Substitutions in a minibinder against phosphoglycolate phosphatase

A tyrosine, on the same helix as a leucine, a lysine and an aspartate, marked this site on bacterial phosphoglycolate phosphatase. The binder set against it had 63 residues in three helices. All structures and binding effects described here were computed predictions, and none was measured in an experiment.

Target sequence: MKSYRLLFLDFDGVISDSVNICMEEINRLREKFPSIPEVRTREDMTNVYSVELRHSLYPFGLNDEETREFFDWHSKAMNQRATEVEPFHEVVRALAFCSLPKVVITSSYSEAVYTILRKCEEFHEHFIQSVYGKEQHKTKTEKIRSALELFRVDMTEALYIGDLASDVLYCKDVPVDIACVGYGYHPASYLRKFSPEYIIETVKDFAEFLQNFSPKPQP

Starting binder: MTEEEKEKIIKRVLKVARRFDKDLGITFEELKEILDKRGPDTLEDLEDAAIDIVVALYVLNNE

In silico complex, binder last:
Amino acid sequence: MKSYRLLFLDFDGVISDSVNICMEEINRLREKFPSIPEVRTREDMTNVYSVELRHSLYPFGLNDEETREFFDWHSKAMNQRATEVEPFHEVVRALAFCSLPKVVITSSYSEAVYTILRKCEEFHEHFIQSVYGKEQHKTKTEKIRSALELFRVDMTEALYIGDLASDVLYCKDVPVDIACVGYGYHPASYLRKFSPEYIIETVKDFAEFLQNFSPKPQP
Amino acid sequence: MTEEEKEKIIKRVLKVARRFDKDLGITFEELKEILDKRGPDTLEDLEDAAIDIVVALYVLNNE
Repeated sequence: MKSYRLLFLDFDGVISDSVNICMEEINRLREKFPSIPEVRTREDMTNVYSVELRHSLYPFGLNDEETREFFDWHSKAMNQRATEVEPFHEVVRALAFCSLPKVVITSSYSEAVYTILRKCEEFHEHFIQSVYGKEQHKTKTEKIRSALELFRVDMTEALYIGDLASDVLYCKDVPVDIACVGYGYHPASYLRKFSPEYIIETVKDFAEFLQNFSPKPQP
Repeated sequence: MTEEEKEKIIKRVLKVARRFDKDLGITFEELKEILDKRGPDTLEDLEDAAIDIVVALYVLNNE
């Protein structure tokens, strides 16, 4: 397995367990937008979710105005339910025992990231070296490149951990290697179509995967 | 954002998308026209919208 010196971490679906709330709110909005298909599984999410909710819902009969309205309502509902979001506690625990420096790359605000992480007793001040959140005026690709420069790590020595097909495209653009988790917004079967360097199937597999990059002190 | 910045992002997204599907059937002009019509306000929103469109096209072409 390749050696890495820095982890980039997507937040939603990788560290934060937000997918079920997202699906519930999509389905609730079907009362106003009945042509949107029901989302019962993460496999169904591949039809309606890319970077975030799909920028265009034309395949489901919504015009631009209806798409924006759907998006605004869903965004509002997710904000109202933000306190219900729990971290994947086993993932946070595994990250806490990993000695590699960690940088969160997210479309969320950095304060929201820390609010969720503080729900875990394993969280501590030096757990995450930096958070590149929505308050930055940068694309995801620019955030990754800025962090590589700041930490003086070559792009071939960093690993991005994400959960979306779009994450694979962003990583190819940098470029940087990607490990996709199969327990987030997109299922592993879908993510394999985009040829990520690694697949981490389950939350349980996450800790074992990280052990491949952390040298064990012993004896 | 400037037109130069916008076009740079669109070209990069298409280049990446064509690594996955060489025959992806959208041109720069078509993608730019779609994005101009949507009117994303920031470079982040533009990149996100462009990625969303090409991922959707890739899935449709490979069903």

In the starting model, binder helix 3 supplied most of the interface, with I51 against target V51, S166, L169 and Y170, and with V55, Y58 and V59 covering target L169, Y190 and F194. Helix 1 lay along target L169, K172 and D173, while R38 in helix 2 reached target H55 and Y58.

D52N versus the starting design: a large predicted advantage to the start. Binder D52, in helix 3, had formed a salt bridge with target R54 and hydrogen bonds to S50 and the H55 backbone. Asparagine has a similar shape but no charge, and the variant could not be placed reliably, suggesting that this early design depended on the acid.

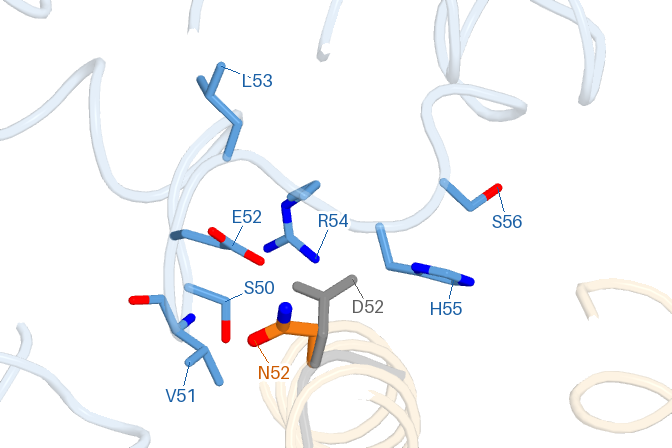
D52N overlaid on the earlier complex near target S50, R54 and H55, with the old side chain gray, the new one orange and target residues blue. In every panel, a dashed line is a polar contact in that particular model; only those that persist from model to model count as bonds in the text.

For binding, the E44W, A49N, I51Y variant was predicted to be badly impaired, with no dependable bound arrangement. In binder helix 3, E44 had only grazed the target, A49 had rested on target H55, and I51 had fitted against target L169 and Y170. Larger side chains may have crowded this face, though no single substitution could be blamed.

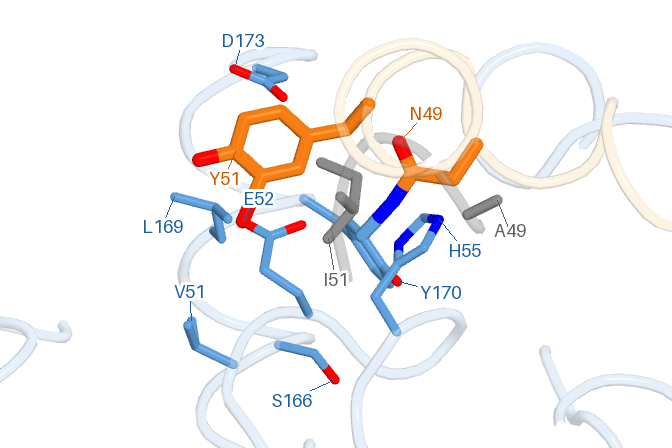
I51Y and A49N near target V51, H55, L169 and Y170.

With E47R, modelled binding deteriorated sharply from the start. Binder E47, in helix 3, had touched target T139 and Y170 and hydrogen bonded to the K140 backbone, but sat near the like charge of D173. Arginine offered the opposite charge, yet gave no trustworthy complex, so charge alone apparently did not govern this position.

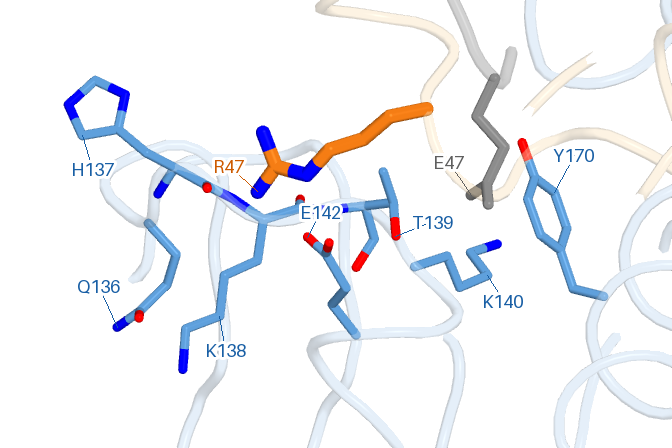
E47R overlaid on the earlier complex near target T139, K140 and Y170.

D41E with E47Y versus the start: a large predicted advantage to the variant, and both were carried forward. Binder Y47 kept the contacts with target T139 and Y170 and hydrogen bonded to T141 and D173, while binder V55 gained target A165 and S166. Loop position 41 made no lasting contact either way. Replacing a repelled acid with a hydrogen-bonding ring seemed the likelier cause, although it was not tested alone.

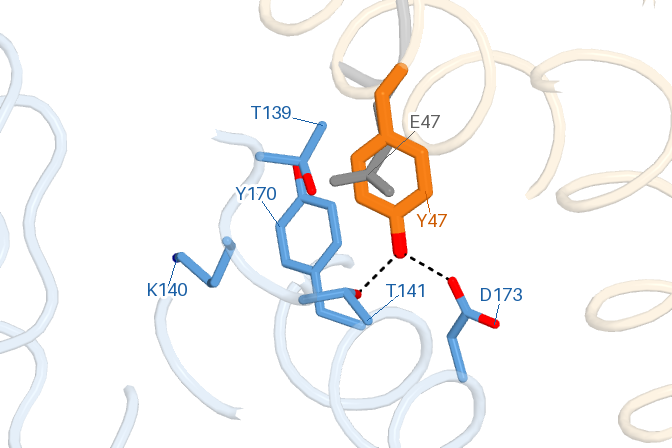
E47Y among target T139, T141, Y170 and D173.

The R12H, V16A, R38L, D52N variant was heavily impaired in predicted binding, and its position on the target was uncertain. In the best design so far, binder R12 had formed a salt bridge with target D173 and binder V16 had leaned on target K172 and D173, whereas binder R38 and D52 had only brushed the surface. A loosened helix 1 was plausible, but the four effects could not be separated.

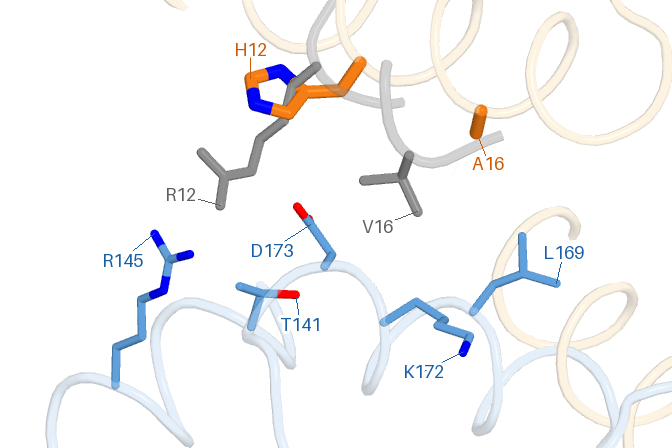
R12H and V16A overlaid on the earlier complex near target R145, K172 and D173.

With R19K and L43I, computed binding fell far below the best design so far, and no reliable complex emerged. Binder R19, in helix 1, had hydrogen bonded to the backbone of target K172, while binder L43 had no regular target partner. The shorter lysine may have missed that bond, or the branched isoleucine may have disturbed helix 3.

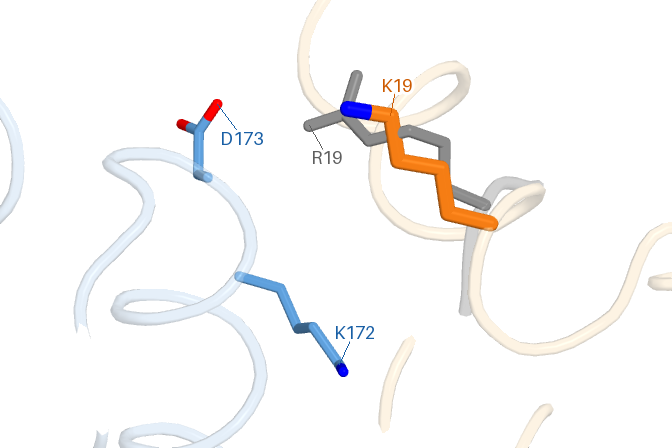
R19K overlaid on the earlier complex beside target K172 and D173.

F20L versus the best design so far: predicted advantage to the variant, which was kept. In binder helix 1, leucine retained the contacts with target L169 and F194 and gave up K172. Binder V16 also gained target L169, and binder Y47 settled against target D173. A smaller hydrophobic side chain perhaps let its neighbours seat more closely.

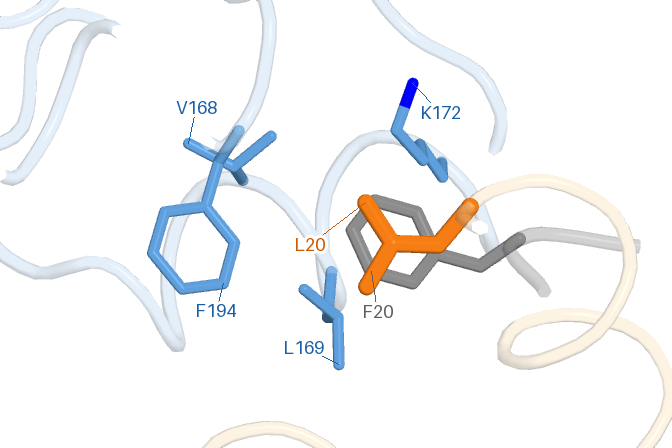
F20L beside target V168, L169, K172 and F194.

In binding terms, the V16A, D52N variant was predicted to be greatly impaired. Binder A16 touched target K172 in place of L169 and stayed on D173. Binder N52 lost the aspartate's hydrogen bond to target S50 and its contact with H55, meeting V51 instead. Binder R12 also lost its packing against target D173. These losses may have added up, but neither substitution was isolated.

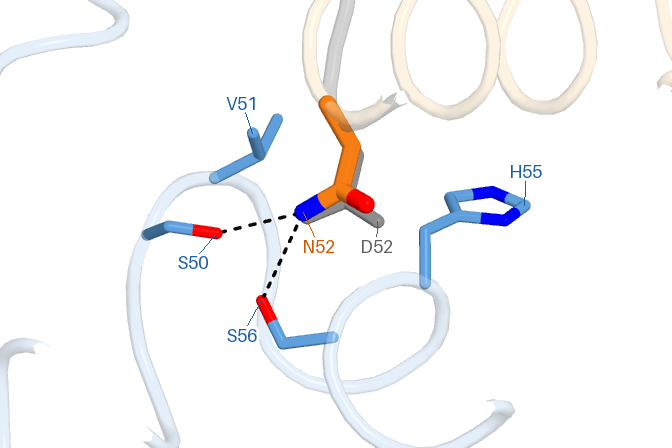
D52N near target S50, V51 and H55.

With V16A, R38L and L46Y, predicted binding improved over the best design so far, and all three were retained. Binder A16 again met target K172 and D173, and binder R19 gained packing against target K172. In helix 2, L38 lay against target H55, where arginine had engaged target Y58 through packing and a backbone hydrogen bond. Binder Y46, in helix 3, found no consistent target partner. The contacts did not reveal which change helped.

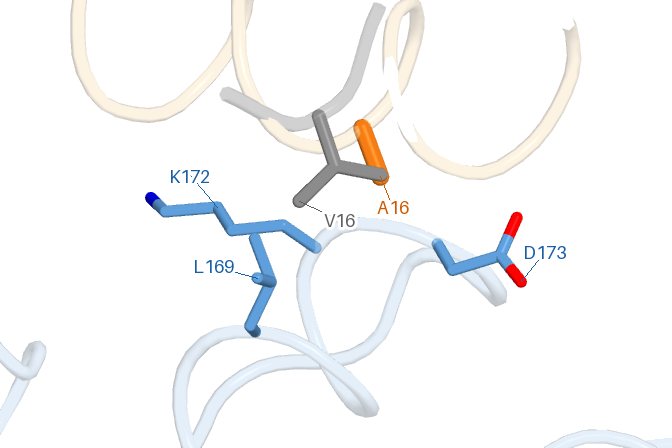
V16A beside target L169, K172 and D173.

D52N alone versus this new best design: a predicted tie, so aspartate stayed. Binder N52 preserved the hydrogen bond to target S50, although both it and binder L38 lost target H55. Unlike in the starting design, the aspartate had no salt bridge with target R54 to lose, which might have contributed. That could not be the whole explanation, since the V16A, D52N pair had fared poorly without breaking that bridge. Only R38L and L46Y distinguished this variant from that one.

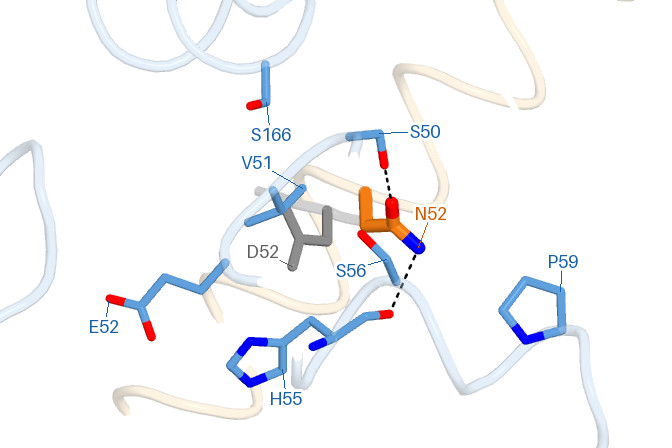
D52N near target S50, V51, E52 and H55.

Predicted binding of the R18A, L38R, Y47E variant was severely impaired. Binder position 18 in helix 1 had no stable target contact, and the restored R38 touched target H55 and Y58. Binder E47 hydrogen bonded to target T139, T141 and the K140 backbone, but put a negative charge beside D173 where tyrosine had made a hydrogen bond. That repulsion was the most plausible cost among the three changes.

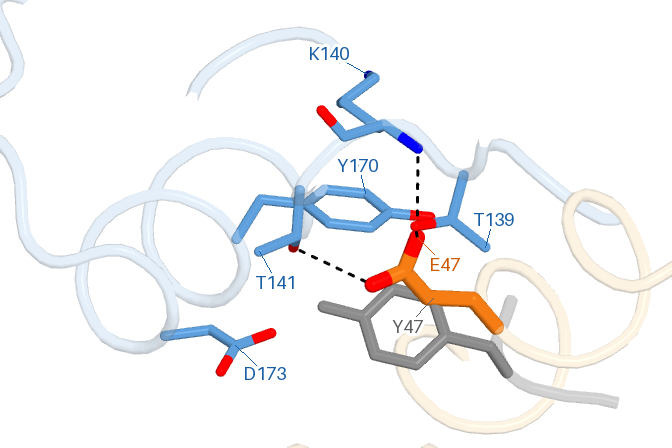
Y47E among target T139, K140, T141 and D173.

With A16V, L20F and Y47E, modelled binding deteriorated steeply against the best design so far. These reversions enlarged two helix 1 side chains facing target L169, K172 and D173 and removed the tyrosine's hydrogen bonds. No convincing placement remained. The result fitted a preference for tyrosine over glutamate at binder position 47, without isolating it.

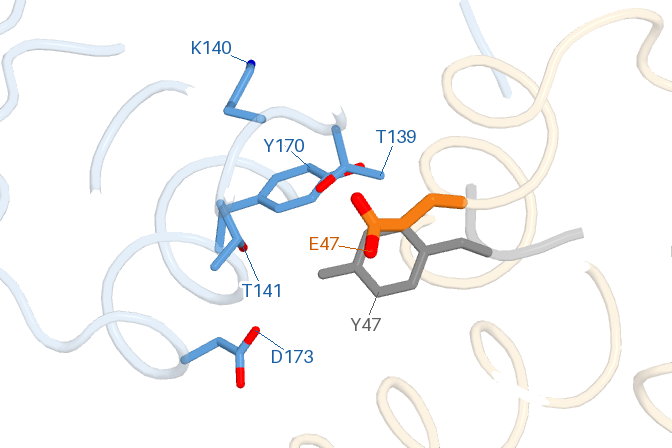
Y47E near target T141, Y170 and D173.

R12N with L38H versus the best design so far: roughly a tie in the predictions, and neither was kept. Binder N12 lost the salt bridge and only skimmed target D173, while binder H38 met target Y58 instead of H55. New contacts, from binder R19 to target P175 and binder D21 to target S195, may have compensated. The salt bridge appeared dispensable in this setting.

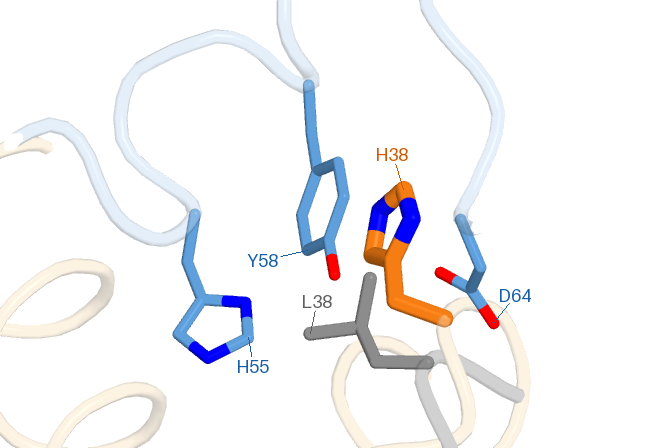
L38H near target H55, Y58 and D64.

For binding, the K11R, E33A, D52N, L60K variant was predicted to be improved, and all four were carried forward. Binder N52 exchanged the hydrogen bond to target S50 for one to the backbone of target E52, and nestled against target V51, E52 and H55. A like-charge approach between binder D45 and target E52 also disappeared. Binder positions 11, 33 and 60, one in each helix, made no persistent target contact. The amide's new fit or the binder's less negative charge could have helped, but D52N alone had only tied.

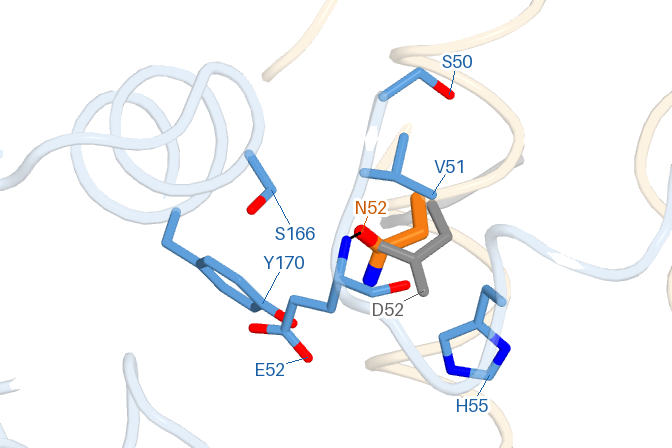
D52N beside target S50, V51, E52 and H55.

With K37Q and D45E, computed binding held about steady, and the best design so far stood. Binder position 37 in helix 2 stayed out of the interface. In helix 3, the longer E45 formed a salt bridge with target R68 instead of R54, apparently an even trade between arginines.

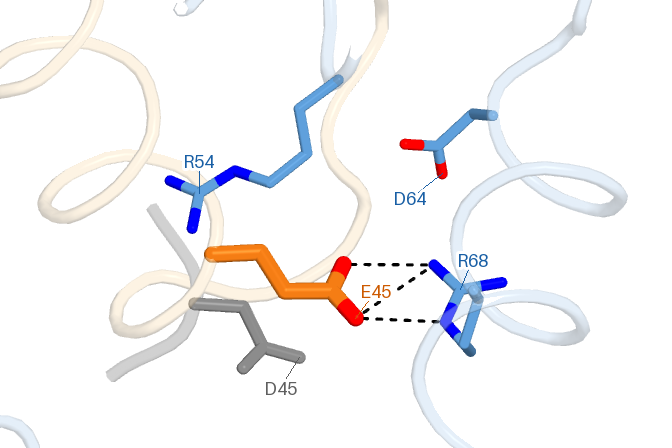
D45E near target R54, D64 and R68.

Y47M versus the best design so far: predicted advantage to the existing design. Methionine still touched target T139, Y170 and D173, but lost the contact with T141 and the hydrogen bonds to T141 and D173. The binder shifted, and its D45 lost the salt bridge with target R54. This single substitution suggested that hydrophobic bulk supplied only part of what tyrosine offered.

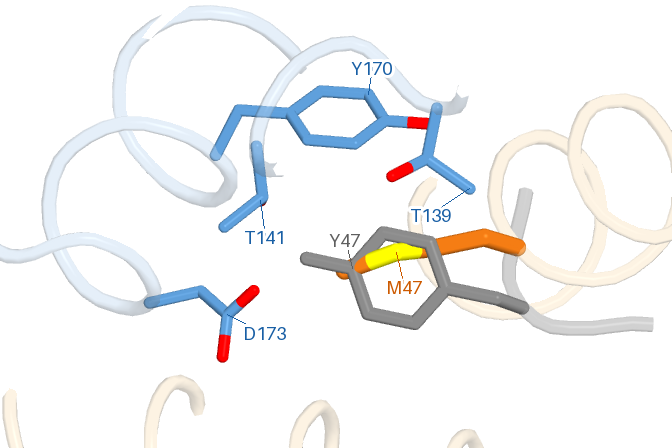
Y47M among target T139, T141, Y170 and D173.

The R19Y, D45Q variant was strongly impaired in predicted binding and could not be positioned with any certainty. It removed both the binder arginine that had hydrogen bonded to the target K172 backbone and the acid that had paired with target R54. Either loss, or the bulk of the new ring, could have been responsible.

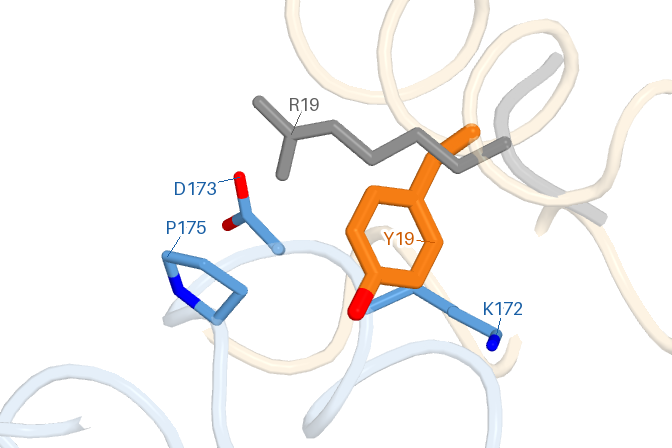
R19Y overlaid on the earlier complex near target K172, D173 and P175.

The best design overall carried K11R, V16A, F20L, E33A, R38L, D41E, L46Y, E47Y, D52N and L60K. It was predicted to bind far better than the start, with a confidently modelled interface.

Final binder: MTEEEKEKIIRRVLKAARRLDKDLGITFEELKAILDKLGPETLEDYYDAAINIVVALYVKNNE

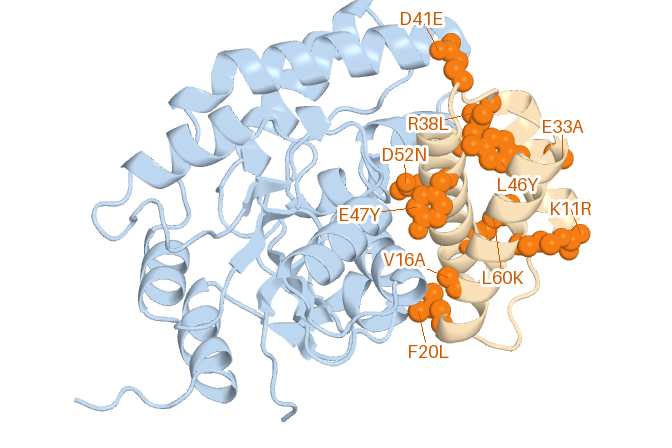
The whole final complex, with the target pale blue, the binder pale orange and side chains that differ from the start as orange spheres.

The predictions favored a binder whose helix 3 covered target L169, Y170, Y190 and F194 with hydrophobic side chains, here I51, V54, V55, Y58 and V59, while binder D48 hydrogen bonded to target Y170. The clearest preference was for tyrosine at binder position 47, which could both lie against target T139 and Y170 and hydrogen bond to T141 and D173. On helix 1, the models preferred leucine to phenylalanine at 20 and accommodated alanine at 16. Arginine at 19 seemed worth keeping for its bond to the target K172 backbone, although it was only ever replaced alongside another residue.

There was more freedom at binder positions 12 and 38, and either acid at 45 found a target arginine. Position 52 suited a small hydrogen-bonding side chain, with asparagine acceptable only after other positions had changed. The predictions argued against glutamate, arginine or methionine at 47, against enlarging 44, 49 and 51 together, and against assuming that a substitution would behave alike in every version of the binder.